The target is the Msr8512 protein from Mesorhizobium.

Target sequence: MTDSMLPILRQLHDADGDRARADILLRMPDAVVMTFHPVIDAACHRAGFEAGANFLAVRVSLSLAVRDGKGQPPAELAIVAEQFRIGMAEFSAGAS

Starting nanobody, numbered sequentially along its chain: QVQLQESGGGLVQAGGSLRLSCTVSGRTGSSYIMGWFRQAAGKGREFVAAMRSLLNYTYHTDSVKGRFTISKDSAKNTMYLQMNSLKPEDTAVYYCAHIEGFYFSRRPEKYDNWGQGTQVTVSS

Predicted starting complex, target first:
């Protein structure tokens, strides 16, 4: 994505270390995630940031999941997504 | 409960191609990771490639990137590893592996279920 890269995607590409990548991933708007998740996944893979790739996959899966009759996502997926978010936030905050 | 069966291994000359298959049976959740690992004589199992069941995201170790392609046929519950431009250093037993959920990893100790392996031998 060399001709129209959004600043937050450039920040992810240029990030120094997984704690910085985690912070950037947490801050990404849902619209950016849903539009560019293959690019974001590739960036995590190139960096060897498995936790980031896992967080992204859960987040995208939650957004794509068919809601029930009350408009709710599958409960198990919502719980897993929150667990990943909390873990990513704790990992990011551990940076000095 | 998940059973994995590899096939497609064999002897091939350097520069040649092979396609490995891994058939998945038994109970799976909706989200899981399927991986290919290889083990050369006297070495541990090393990560080759993996893909997610839900998002078709794929991962490759650097030494096979551009030469190996992982894919799936969901109707047949089968994952494939297309191996092109094979080199003698690709010689190994190739294993299919499975881990439930969203926890992709390159580390073999994280995978819960393994196939029996298929031998790939690349002669120079």
């Amino acid at each position: 994505m060399t001709d129209s890269m959004l600043p937050i995607l450039r920040q992810l590409h240029d990030a120094d270390g997984d704690r910085a990548r985690a912070d950037i991933l947490l801050r990404m708007p849902d619209a950016v995630v849903m539009t560019f998740h293959p690019v974001i996944d590739a960036a995590c893979h190139r960096a060897g940031f498995e936790a980031g790739a896992n967080f992204l996959a859960v987040r995208v899966s939650l957004s794509l999941a068919v809601r029930d009759g009350k408009g709710q996502p599958p409960a198990e997926l919502a719980i897993v997504a929150e667990q990943f978010r909390i873990g990513m936030a704790e990992f990011s905050a551990g940076a000095s | 409960q998940v059973q994995l069966q590899e096939s497609g291994g064999g002897l091939v000359q350097a520069g040649g191609s092979l396609r490995l298959s891994c058939t998945v049976s038994g109970r799976t959740g909706s989200s899981y990771i399927m991986g290919w690992f290889r083990q050369a004589a006297g070495k541990g199992r090393e990560f080759v490639a993996a893909m997610r069941s839900l998002l078709n995201y794929t991962y490759h170790t650097d030494s096979v990137k551009g030469r190996f392609t992982i894919s799936k046929d969901s109707a047949k519950n089968t994952m494939y590893l297309q191996m092109n431009s094979l080199k003698p250093e690709d010689t190994a037993v190739y294993y299919c592996a499975h881990i439930e959920g969203f926890y992709f990893s390159r580390r073999p100790e994280k995978y819960d279920n393994w196939g029996q392996g298929t031998q790939v031998t690349v002669s120079s």

Every structure here is a prediction, and every binding outcome is computed from those structures rather than measured.

## Position 104

The binder's Phe104, in CDR3, rests against target Glu50 and hydrogen-bonds through its backbone to target Asn54. What does p.Phe104Ile do?

Predicted affinity falls, and no reliable pose emerges. Isoleucine branches close to the backbone, which may disturb that bond. The starting sequence remains the working design.

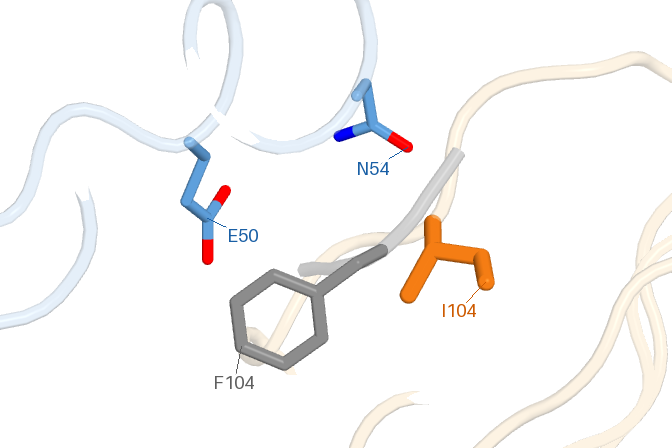
p.Phe104Ile near target Glu50 and Asn54, with the old side chain gray, the new one orange and target residues blue. Here and below, any dashes link polar atoms that lie close in one sampled model; a bond that most other predictions lack is treated as absent in the text.

## Positions 52, 57 and 104

In CDR2, Arg52 hydrogen-bonds to target Asn54 and the Ala53 backbone and touches Ala57, while Tyr57 bonds to target His37 and lies against Asp41. How does p.Arg52Val + p.Tyr57Asn + p.Phe104Leu fare?

Predicted affinity falls sharply, leaving the pose uncertain. Valine cannot make arginine's side-chain bonds, though any of the three mutations could contribute.

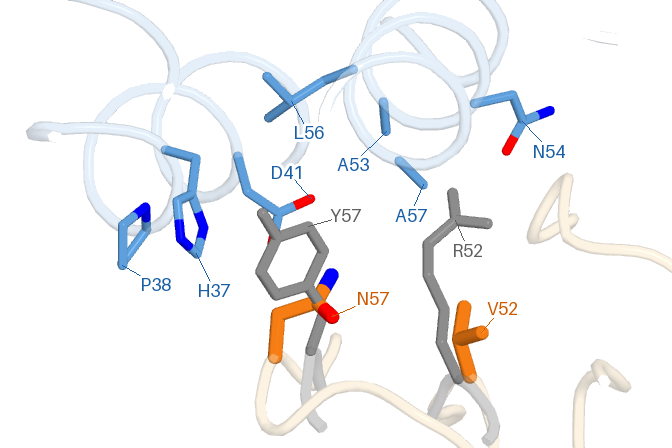
p.Arg52Val and p.Tyr57Asn overlaid on the earlier pose, near target His37, Asp41 and Asn54.

## Positions 54, 57 and 104

The binder's Leu54 only grazes target Ser61. What if it changes along with Tyr57 and Phe104, in p.Leu54Tyr + p.Tyr57Phe + p.Phe104Tyr?

Predicted affinity rises, making this the working design. Tyr54 lies against target Ser61, Phe57 against His37 and Ala57, and Phe102 now reaches Val80. Tyr104 keeps its backbone bond. Broader packing may outweigh the loss of Tyr57's hydrogen bond and Arg106's salt bridge to target Glu50.

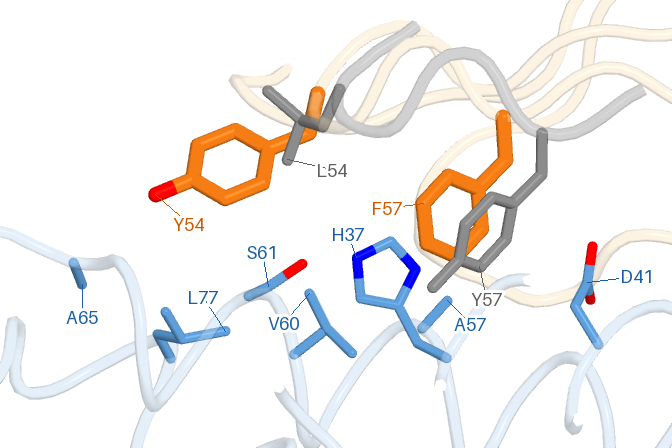
p.Leu54Tyr and p.Tyr57Phe near target His37, Ala57 and Ser61.

## Positions 54, 55 and 103

Tyr54 touches target Ser61, Leu55 covers target Ala57, Val60 and Ser61, and Tyr103 meets target Phe84. Will p.Tyr54Leu + p.Leu55Phe + p.Tyr103Phe help or hurt?

It is expected to hurt badly, and yields no dependable pose. A ring at 55 might crowd the target helix, but that mutation is not isolated.

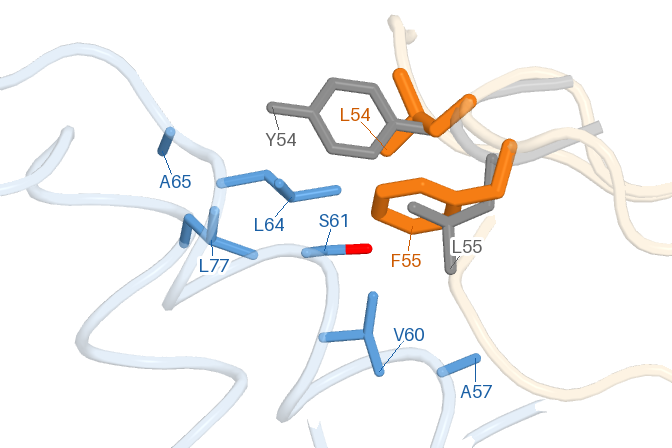
p.Tyr54Leu and p.Leu55Phe overlaid on the earlier pose, near target Val60 and Ser61.

## Positions 31, 103 and 104

Ser31, in CDR1, has no lasting contact, while Tyr103 and Tyr104 engage target Phe84 and Asn54 respectively. What about p.Ser31Asn + p.Tyr103Phe + p.Tyr104Phe?

Predicted affinity is much lower. Phe103 adds contact with target Asn54, Phe104 meets Glu50, and Arg106 regains its salt bridge, but Phe102 leaves target Ala57 and Ser61. These mixed changes do not clearly explain the drop.

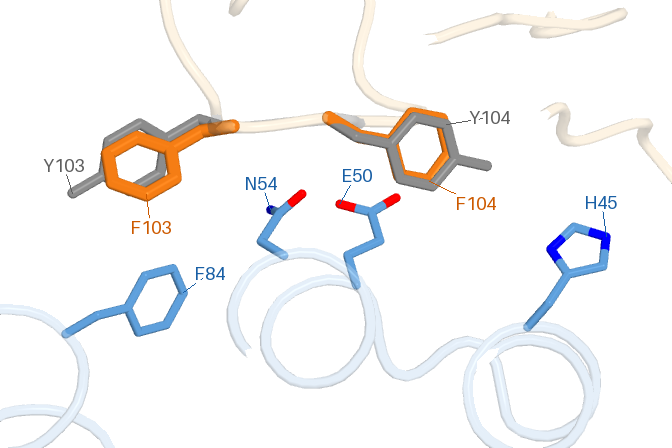
p.Tyr103Phe and p.Tyr104Phe near target Glu50, Asn54 and Phe84.

## Position 105

The binder's Ser105 hydrogen-bonds to target Glu50. What follows from p.Ser105Glu?

The mutation is computed to be strongly unfavorable, with no trustworthy pose. It probably replaces a hydrogen-bond donor with a charge that repels the target's glutamate.

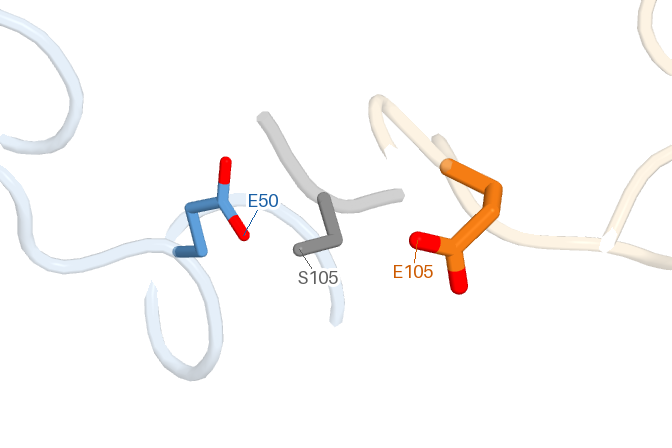
p.Ser105Glu beside target Glu50.

## Positions 52, 59 and 102

Arg52 bonds to target Ala53 and Asn54, and Tyr59 engages target Asp41 and His45. Phe102 sits among target Ala57, Val58, Ser61, Leu77, Val80 and Phe84. Where does p.Arg52Tyr + p.Tyr59Gly + p.Phe102Ile lead?

Predicted affinity decreases steeply, and the binder cannot be placed reliably. Altering three contact sites at once plausibly costs both polar bonds and buried surface.

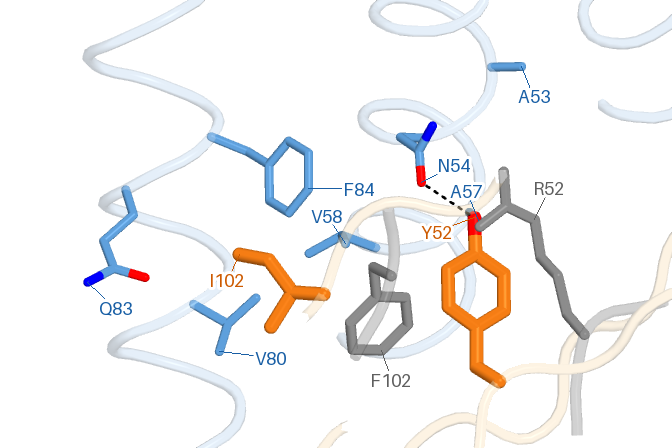
p.Arg52Tyr and p.Phe102Ile near target Asn54, Val58, Val80 and Phe84.

## Positions 102, 104 and 105

Phe102 occupies that largely hydrophobic patch, while Tyr104 and Ser105 bond to target Asn54 and Glu50. How does p.Phe102Tyr + p.Tyr104Leu + p.Ser105Gly compare?

Predicted affinity is far lower, without a convincing pose. Burying a hydroxyl at 102 or removing one at 105 could each be costly.

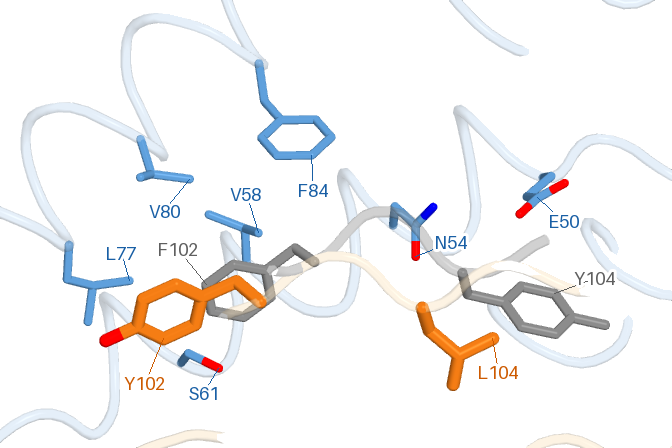
p.Phe102Tyr and p.Tyr104Leu near target Asn54, Val58, Leu77 and Phe84.

## Position 105 again

Serine and tyrosine both carry a hydroxyl. With target Glu50 as Ser105's partner, what does p.Ser105Tyr do?

Predicted affinity falls a long way, and the pose is unresolved. The ring probably holds its hydroxyl too far out, suggesting that size matters here alongside charge.

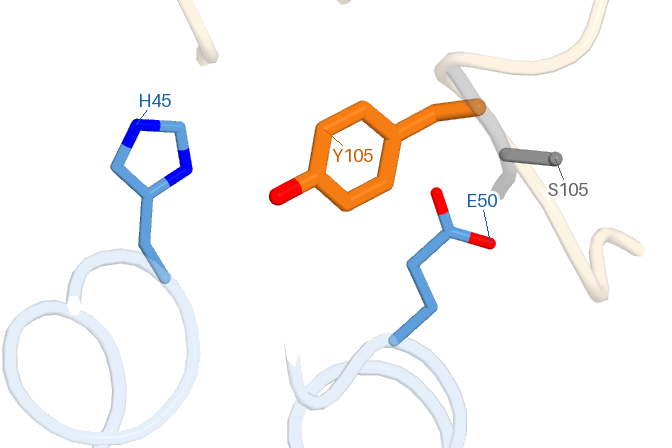
p.Ser105Tyr overlaid on the earlier pose, near target His45 and Glu50.

## Positions 55, 103 and 106

Leu55 lies around target Val60, Tyr103 touches target Phe84, and Arg106 bonds to target His45 and Glu50. What comes of p.Leu55Ile + p.Tyr103His + p.Arg106Leu?

The candidate is computed to be highly unfavorable and has no secure pose. Leucine offers neither arginine's charge nor its side-chain donors, which is one possible cause.

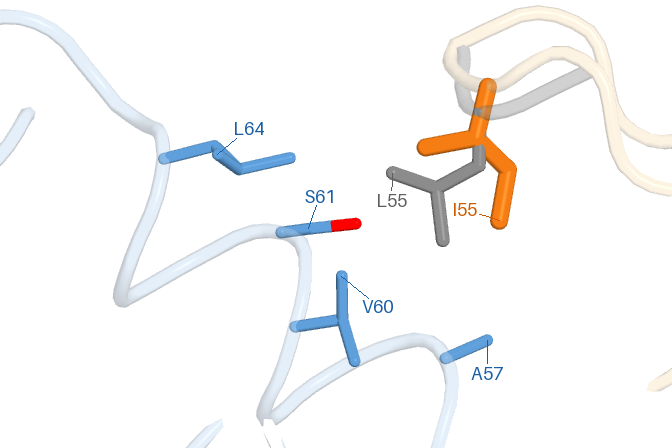
p.Leu55Ile overlaid on the earlier pose, near target Ala57, Val60 and Ser61.

## Positions 105, 106 and 107

Ser105 and Arg106 both bond to target Glu50, which Arg107 merely brushes. What happens with p.Ser105Phe + p.Arg106Lys + p.Arg107Thr?

Predicted affinity decreases greatly, and no credible pose remains. Lysine preserves the charge at 106, but a bulky ring at 105 may be disruptive enough by itself.

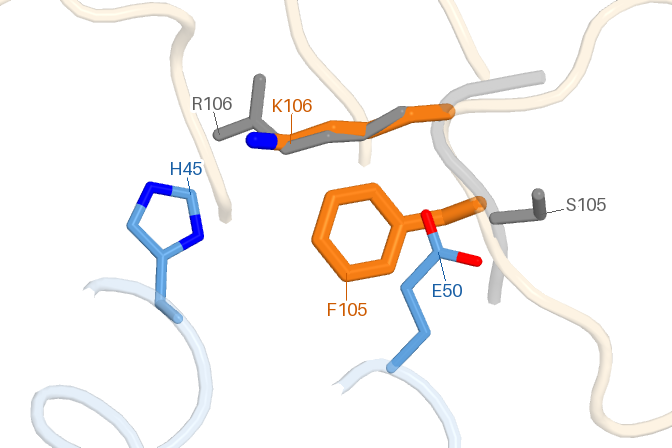
p.Ser105Phe and p.Arg106Lys overlaid on the earlier pose, near target His45 and Glu50.

## Another set at 54, 57 and 104

Tyr54 contacts target Ser61, Phe57 target His37 and Ala57, and Tyr104 target Asn54. Which way does p.Tyr54Phe + p.Phe57Ile + p.Tyr104Lys go?

Predicted affinity falls heavily, with the pose in doubt. Isoleucine may cover the helix less fully than a ring, though the mutations cannot be separated.

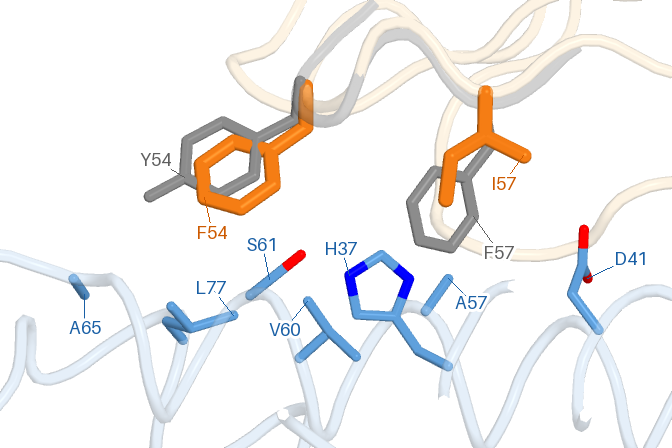
p.Tyr54Phe and p.Phe57Ile overlaid on the earlier pose, near target His37, Ala57 and Ser61.

## Positions 99, 102 and 103

Ile99 makes no regular contact, Phe102 occupies the hydrophobic patch, and Tyr103 leans on target Phe84. What should we expect of p.Ile99Val + p.Phe102Trp + p.Tyr103Ala?

Predicted affinity increases, and this candidate becomes the working design. Trp102 contacts target Val58, Ser61, Leu77, Val80 and Phe84, while Ala103 only skims Asn54. Phe57 gains target Val60, and Arg106 bonds to the target His45 backbone. The larger ring may fill the patch better, with its smaller neighbor making room.

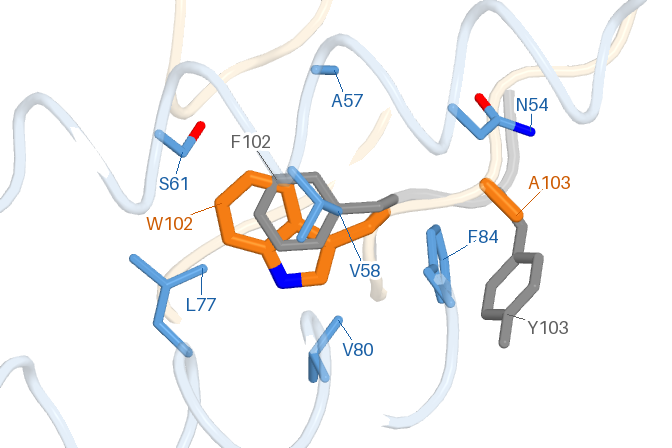
p.Phe102Trp and p.Tyr103Ala near target Val58, Leu77, Val80 and Phe84.

## Positions 55, 57 and 103

Leu55 and Phe57 share target Ala57 and Val60, Phe57 also meets target His37, and Ala103 makes little contact. How about p.Leu55Asp + p.Phe57Pro + p.Ala103Gly?

Predicted affinity is much lower. The binder shifts: Asp55 and Arg52 bond to target Ser61, Pro57 has no stable contact, and Arg52 abandons target Ala53 and Asn54. The new bonds apparently cannot replace the lost ones and the hydrophobic cover.

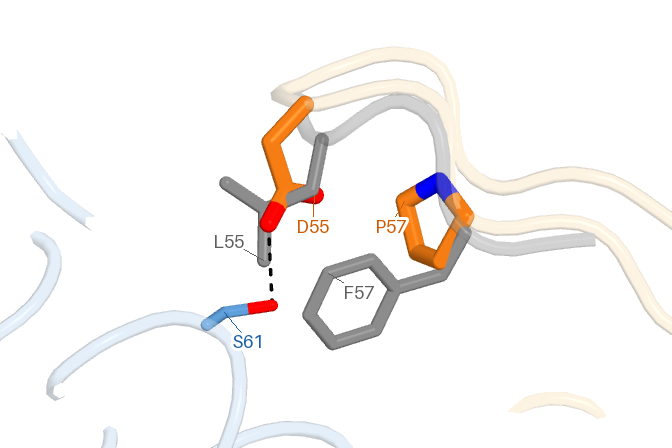
p.Leu55Asp and p.Phe57Pro near target Ser61, with the old binder overlaid on the new pose.

## Position 104 again

Tyr104 now hydrogen-bonds to target His45 and, through its backbone, to target Asn54. What does p.Tyr104Leu do alone?

Predicted affinity rises, giving a new working design. Leu104 keeps only the backbone bond. Tyr54 gains target Ala57 and Val58, and Phe57 gains Leu56, although Arg52 and Tyr59 lose their bonds to target Ala53 and Asp41. Leucine may let CDR2 settle closer without isoleucine's branching near the backbone. Its earlier appearances came with other mutations and in other backgrounds, which may have masked its effect.

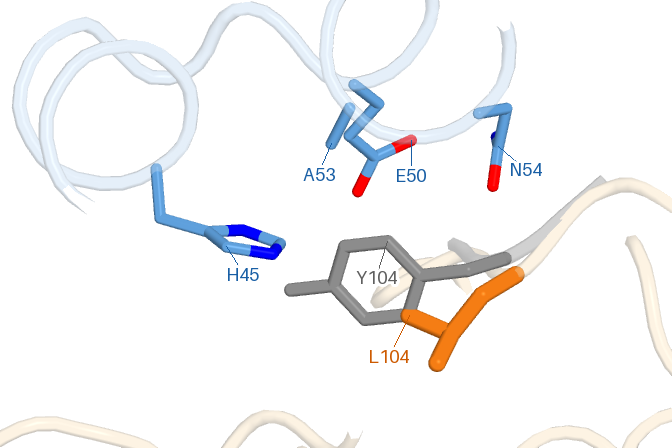
p.Tyr104Leu near target His45, Glu50 and Asn54.

## Position 52

Arg52 bonds to target Asn54 and rests on target Ala57. What is the effect of p.Arg52Lys?

It is expected to hurt severely, and no firm pose is found. Charge alone seems insufficient, so arginine's reach and flat, donor-rich tip probably matter.

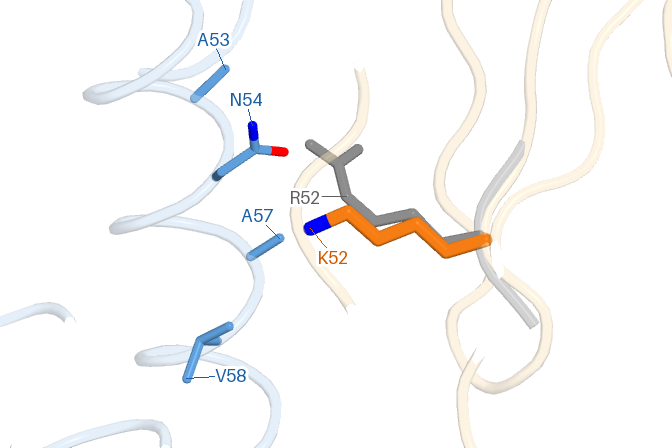
p.Arg52Lys overlaid on the earlier pose, near target Asn54 and Ala57.

## Positions 58, 103 and 105

Thr58 grazes target Asp41, Ala103 grazes target Asn54 and Phe84, and Ser105 bonds to target Glu50. What does p.Thr58Glu + p.Ala103Tyr + p.Ser105Lys bring?

Predicted affinity decreases sharply, with no reliable pose. Lysine could complement Glu50 but may be too long. Alternatively, Glu58 may repel target Asp41, or Tyr103 may crowd the binder's Trp102.

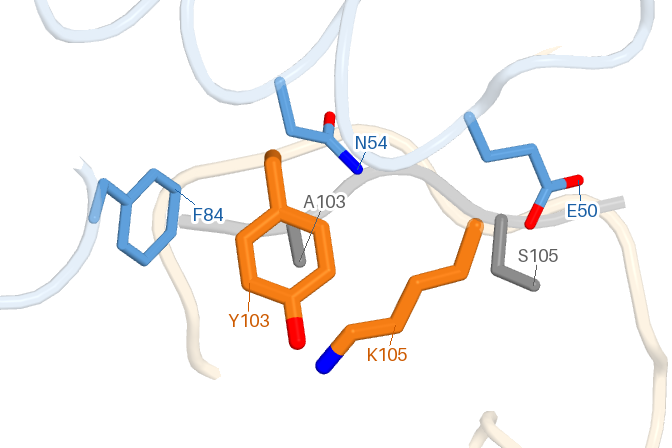
p.Ala103Tyr and p.Ser105Lys overlaid on the earlier pose, near target Glu50, Asn54 and Phe84.

## The resulting design

The best design carries p.Leu54Tyr + p.Tyr57Phe + p.Ile99Val + p.Phe102Trp + p.Tyr103Ala + p.Phe104Leu. Its interface is confidently modelled, and its predicted affinity is far higher than at the start.

Final sequence: QVQLQESGGGLVQAGGSLRLSCTVSGRTGSSYIMGWFRQAAGKGREFVAAMRSYLNFTYHTDSVKGRFTISKDSAKNTMYLQMNSLKPEDTAVYYCAHVEGWALSRRPEKYDNWGQGTQVTVSS

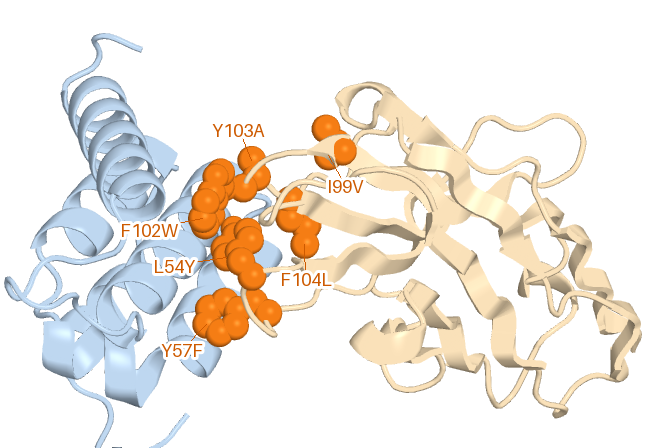
The final complex, with the target pale blue, the binder pale orange and side chains that differ from the start as orange spheres.

## What does this target want?

The predictions favor hydrophobic cover over the target's helices. Binder Tyr54, Leu55 and Phe57 spread across target Leu56 to Val60, and Tyr59 rests on target His45. A large ring at binder 102, with alanine beside it, fits against target Val58, Leu77, Val80 and Phe84. These preferences come from combined mutations, so individual contributions remain uncertain.

They also favor precise polar anchors. Target Asn54 bonds to binder Arg52 and to the backbone at 104, where leucine does well. Target Glu50 pairs with the small hydroxyl of binder Ser105 and the positive charge of Arg106.

Single mutations argue against lysine at binder 52, isoleucine at 104, and acidic or bulky residues at 105. Combined mutations suggest avoiding any trade of the hydrophobic cover at 55 and 57 for extra hydrogen bonds.